The target is acyl carrier protein from Bacteroidota: MKNQEIIEKINGFLVEEFEVDADKITPEANLKETLGLDSLDYVDLVVVIESNFGFKVKGEDFVGIVNFQDFYNYILSKVGEKQEVK

The starting antibody Fv, numbered sequentially along each chain, is: VH: EVQLVESGGGLVQPGRSLRLSCTASGFKFKYLSMSWVRQAPGKGLEWVAEIFYKVKNYHTEYAESVKGRFTISRDDSKSIVYLQMNSLRTEDTALYYCTRARFINRPSRNIKYSYMDVWGKGTTVTVSS VL: DIQMTQSPSSVSASVGDRVTITCRASQSINSQFNWYQQKPGKAPKLLIYAASKLQSGVPSRFSGSGSGTDFTLTISSLQPEDFASYFCQQSYSDRLTFGGGTKVEME

All structures and outcomes here are computed predictions, and none has been measured by experiment.

What happens with heavy L32Y/F52R, given that Leu32 only grazes target Val15 and Phe52 has no lasting contact? The variant ranks better and becomes the reference, the design on which further mutations are made. Tyr32 rests against target Val15, and Arg52 forms a salt bridge with target Glu16. Fuller packing and charge pairing may both help, but their contributions cannot be separated.

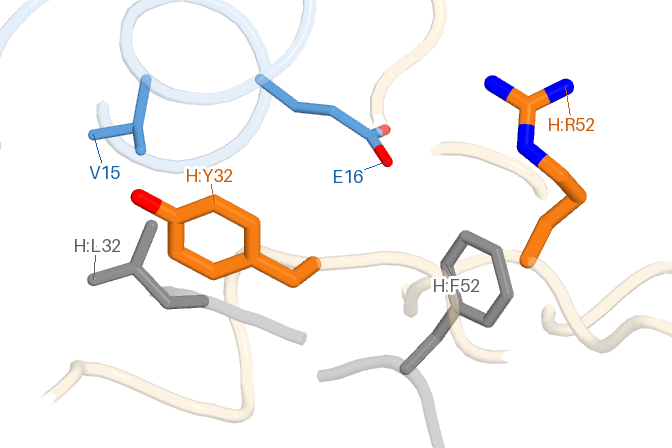
Heavy L32Y/F52R near target Val15 and Glu16, with old side chains gray, new ones orange and target residues blue. Here and below, any dashes link polar atoms that lie close in one sampled model; the discussion ignores those that don't recur across predictions.

Heavy Tyr31 lies across target Glu8, Asn11, Gly12 and Val15, so what does Y31T do? It is predicted to weaken binding greatly and is dropped. No reliable pose emerges, but threonine is probably too short to cover this stretch of helix.

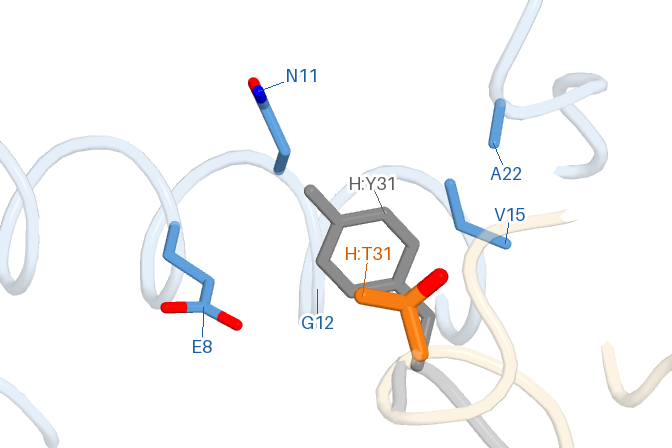
Heavy Y31T with target Glu8, Asn11, Gly12, Val15 and Ala22.

And heavy K28T, which replaces a lysine resting on target Ala22? The ranking hardly moves, so Lys28 stays. Threonine only brushes that alanine, and heavy Tyr31 loses its packing against target Glu8, apparently at little cost.

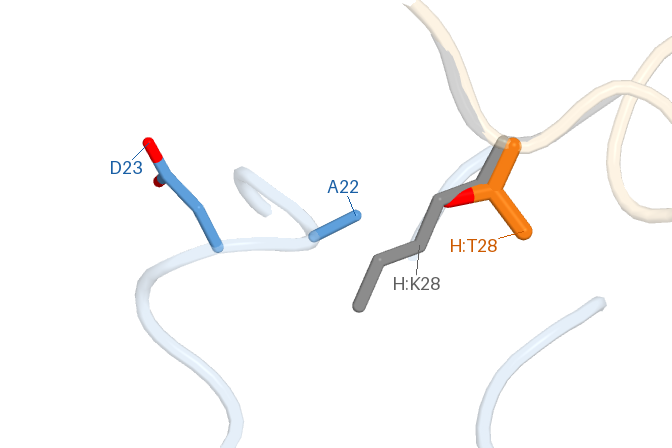
Heavy K28T beside target Ala22 and Asp23.

How does heavy Y31N/F103Y/P107L fare, when Tyr31 covers the target helix, Phe103 meets target Glu16 and Pro107 skims target Asp44? It ranks far worse and is set aside, with no dependable pose to inspect. Losing Tyr31 could suffice, judging by Y31T, but the other mutations may contribute.

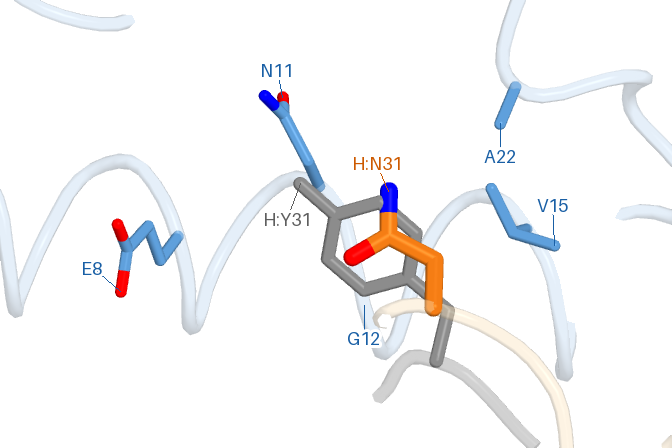
Heavy Y31N with target Glu8, Asn11, Gly12, Val15 and Ala22.

Heavy Lys30 packs against target Glu8 and forms a salt bridge with it; what follows from K30H? Predicted binding is about the same, and the reference stands. Histidine scarcely reaches the glutamate, but heavy Tyr31 gains a hydrogen bond to it, which may compensate.

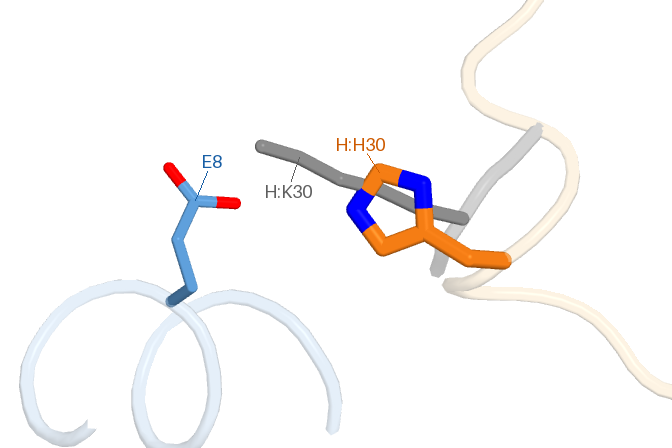
Heavy K30H beside target Glu8.

What of heavy F103R/N105R/S108Y? Phe103 leans on target Glu16, Asn105 grazes target Glu17, and Ser108 touches target Val43 while hydrogen bonding to target Asp44 through both side chain and backbone. This variant is predicted to strengthen binding and becomes the reference. Both arginines make only glancing contacts, whereas Tyr108 packs against target Val43 and Asp44 and keeps the backbone bond. Heavy Pro107 also gains contact with target Val47 and Val48. Added nonpolar packing is a plausible cause, though this variant isolates no mutation.

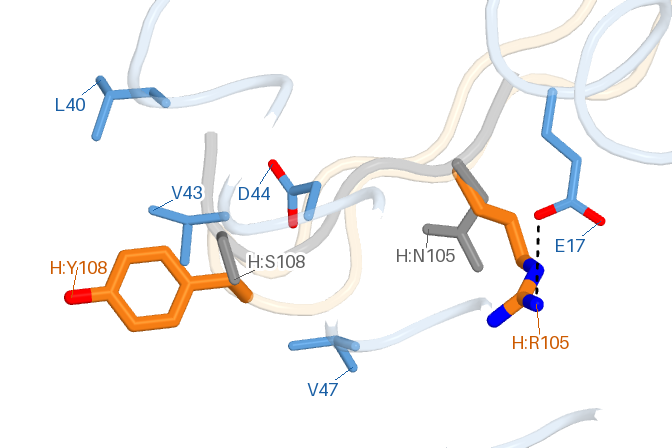
Heavy S108Y/N105R, with the old binder overlaid on the new pose, near target Glu17, Leu40, Val43, Asp44 and Val47.

With heavy Arg105 just brushing target Glu17, does the reversal R105N matter? It ranks better and is carried forward. Asparagine touches that glutamate just as lightly, but heavy Arg102 gains a hydrogen bond to the backbone of target Val15. The smaller residue may let the loop settle more favorably.

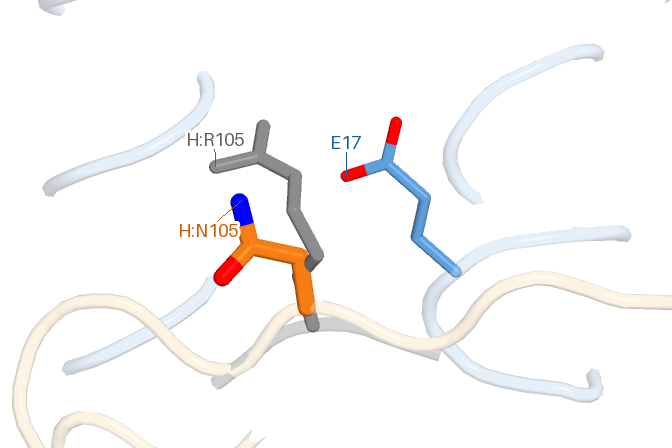
Heavy R105N beside target Glu17.

What about another reversal, heavy Y108S, which removes the ring lying on target Val43 and Asp44? Predicted binding weakens, so Tyr108 stays. Serine regains its side-chain hydrogen bond to target Asp44, while polar contacts elsewhere are both gained and lost. The ring's broader packing seems worth more than the extra bond.

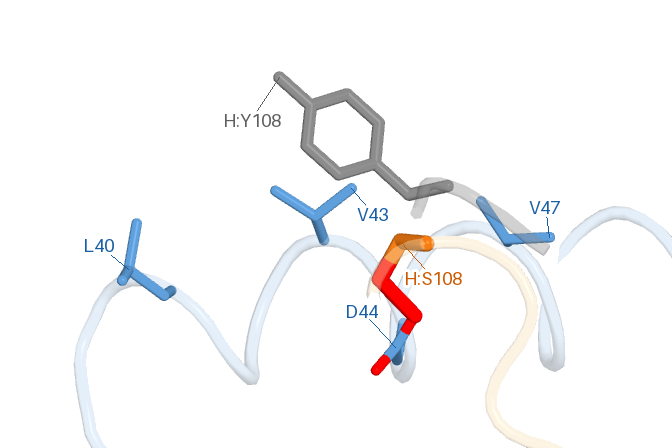
Heavy Y108S with target Leu40, Val43, Asp44 and Val47.

Heavy Tyr53 contacts target Gly12 and Glu16 and hydrogen bonds to the glycine's backbone, so where does Y53A rank? It ranks far better and takes over as the reference. Ala53 sits against target Glu16 and bonds to it through its own backbone. Heavy Val55 shifts from target Lys9 to Gly12, and heavy Tyr32 gains packing and a hydrogen bond at target Ala22. Despite its contacts, the bulky ring probably hindered a closer fit.

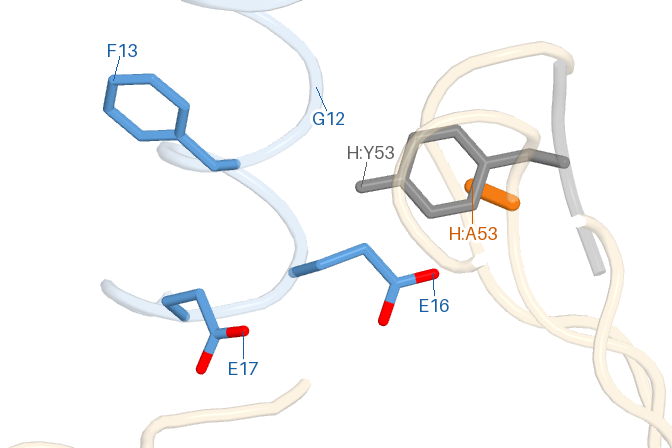
Heavy Y53A with target Gly12, Phe13, Glu16 and Glu17.

What comes of heavy A101R/N105D together with light F33L? Of the old residues, only heavy Asn105 holds a steady contact, now a hydrogen bond between its backbone and that of target Glu17. The ranking is essentially unchanged, and none of the mutations is kept. Asp105 preserves that bond, which needs no particular side chain, and the other two positions still do not engage the target.

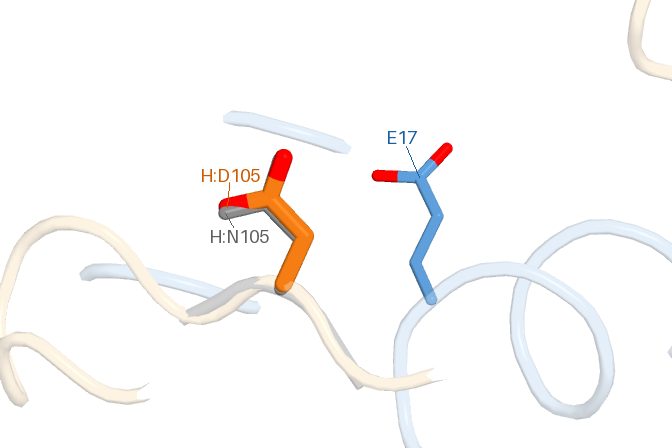
Heavy N105D beside target Glu17.

Heavy Arg106 lies against target Phe18 and Asp44 and pairs with the latter's charge; how does R106K compare? It comes out about level, and arginine stays. Lysine retains the packing and forms its salt bridge with target Asp41 instead, suggesting that either long, positive side chain suits this acidic patch.

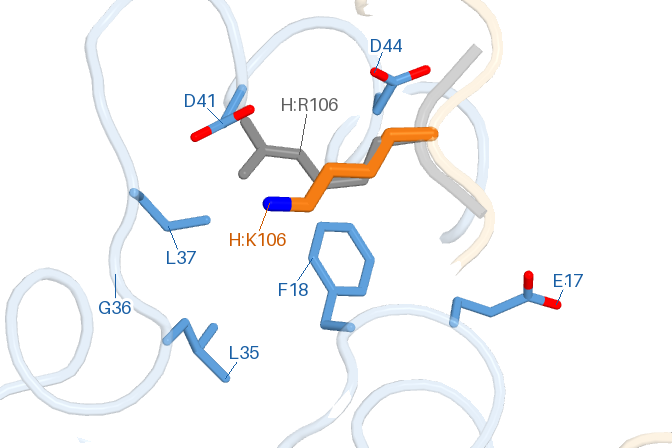
Heavy R106K with target Glu17, Phe18, Leu35, Gly36, Leu37, Asp41 and Asp44.

What does heavy A53K do where alanine packs against target Glu16 and bonds to it through the backbone? It is predicted to weaken binding sharply, so Ala53 remains. No trustworthy pose is available, but a likely reason is that there is too little room for a long, charged side chain, even beside a glutamate.

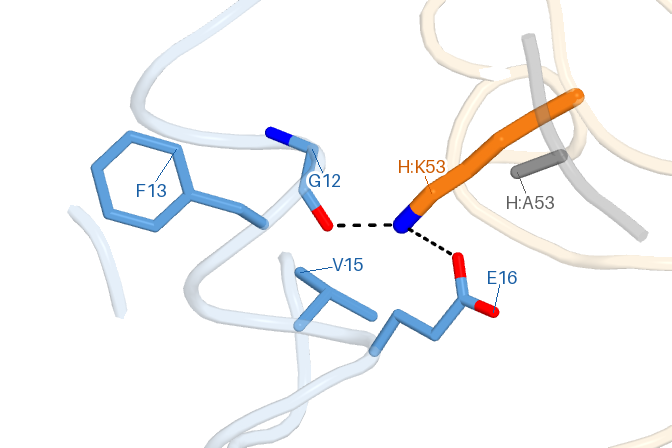
Heavy A53K with target Gly12, Phe13, Val15 and Glu16.

Heavy Arg103 now has packing and a salt bridge at target Glu16, plus a backbone bond to target Glu19, so what is the effect of R103H? The variant ranks about the same and is not adopted. Histidine makes only faint contacts, while heavy Tyr108 and Arg109 gain packing against target Leu40, perhaps offsetting the loss.

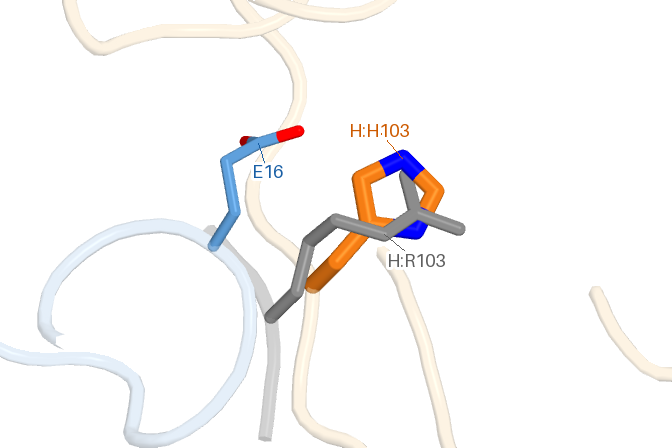
Heavy R103H beside target Glu16.

How does heavy N105R behave on its own, now that Asn105 bonds backbone to backbone with target Glu17? It ranks worse, and asparagine is retained. The backbone bond survives, but among other shifts heavy Arg106 loses its salt bridge to target Asp44. Since aspartate was tolerated here, arginine's bulk or charge may unsettle an already positive loop.

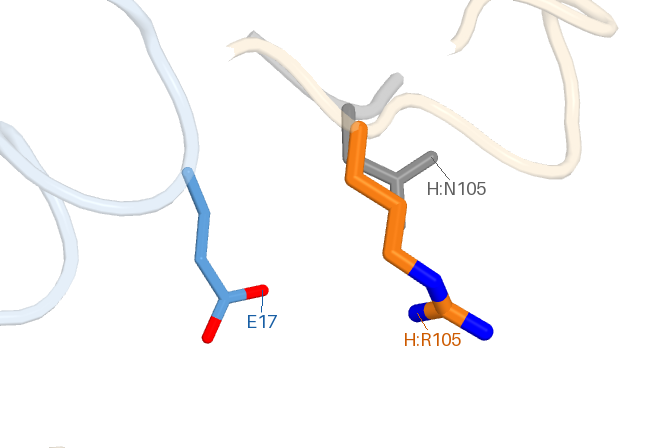
Heavy N105R beside target Glu17.

What if heavy R103F restores the original phenylalanine in place of the arginine paired with target Glu16? Predicted binding changes little, and the reference holds. Phe103 still packs against that glutamate and keeps the backbone bond to target Glu19, so the salt bridge appears dispensable.

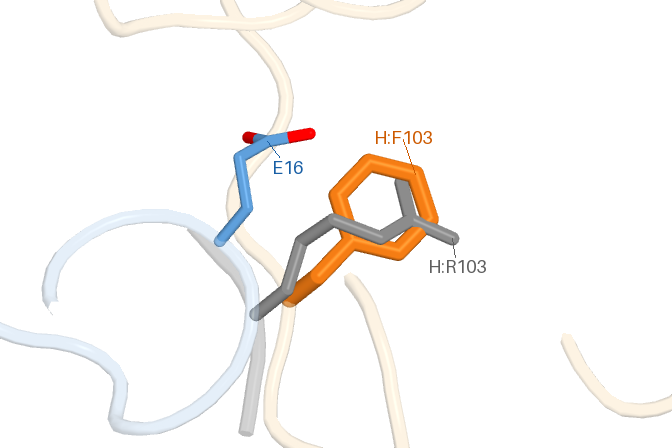
Heavy R103F beside target Glu16.

Where does heavy S33N/R102S/R103K land, given that Ser33 hydrogen bonds to target Glu16, Arg102 bonds to the backbone of target Glu19, and Arg103 engages both? It ranks far worse and is discarded. Asn33 keeps its hydrogen bond, but Ser102 loses steady contact, Lys103 only skims the surface, and heavy Ala53 lets go of target Glu16. Position 103 tolerates other residues, which points toward R102S or S33N, although neither is tested alone.

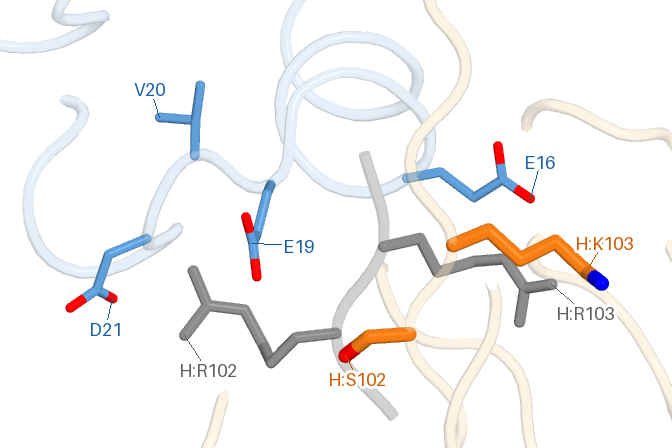
Heavy R103K/R102S with target Glu16, Glu19, Val20 and Asp21.

The best design overall carries heavy L32Y/F52R/Y53A/F103R/S108Y, ranks far better than the start and has a confidently predicted interface: VH: EVQLVESGGGLVQPGRSLRLSCTASGFKFKYYSMSWVRQAPGKGLEWVAEIRAKVKNYHTEYAESVKGRFTISRDDSKSIVYLQMNSLRTEDTALYYCTRARRINRPYRNIKYSYMDVWGKGTTVTVSS VL: DIQMTQSPSSVSASVGDRVTITCRASQSINSQFNWYQQKPGKAPKLLIYAASKLQSGVPSRFSGSGSGTDFTLTISSLQPEDFASYFCQQSYSDRLTFGGGTKVEME

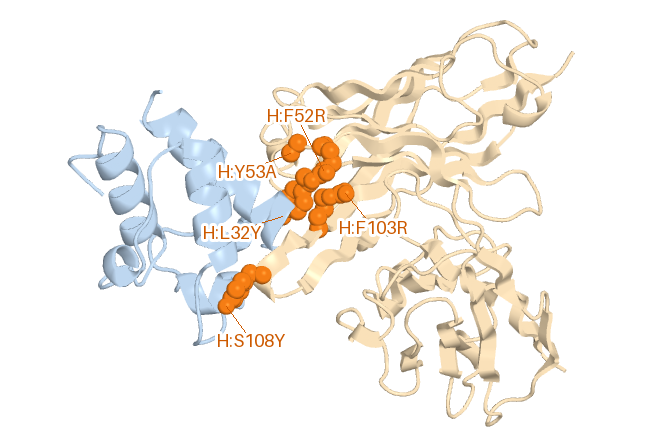
The final complex, with the target pale blue, the binder pale orange and side chains that differ from the start as orange spheres.

What, then, does this target want from a binder? The predictions favor heavy-chain loops that combine close packing with partners for an acidic surface. The clearest preferences are tyrosine at heavy 31 across the target helix around Gly12, a small residue such as alanine at heavy 53 against target Glu16, and tyrosine at heavy 108 on target Val43. Heavy Tyr32 and Arg52, facing target Val15 and Glu16, are favored as a pair.

In the modelled interface, the backbone at heavy 103 and 105 bonds to target Glu19 and Glu17, and either arginine or lysine at heavy 106 reaches the target's aspartates. Heavy 28, 30 and 103 accept the single mutations tried, while heavy Ser33 and Arg102 are safest left alone. The predictions argue against a short side chain at heavy 31, a large one at heavy 53 and arginine at heavy 105. Even on this acidic target, added positive charge seems useful only where it has room and a partner within reach.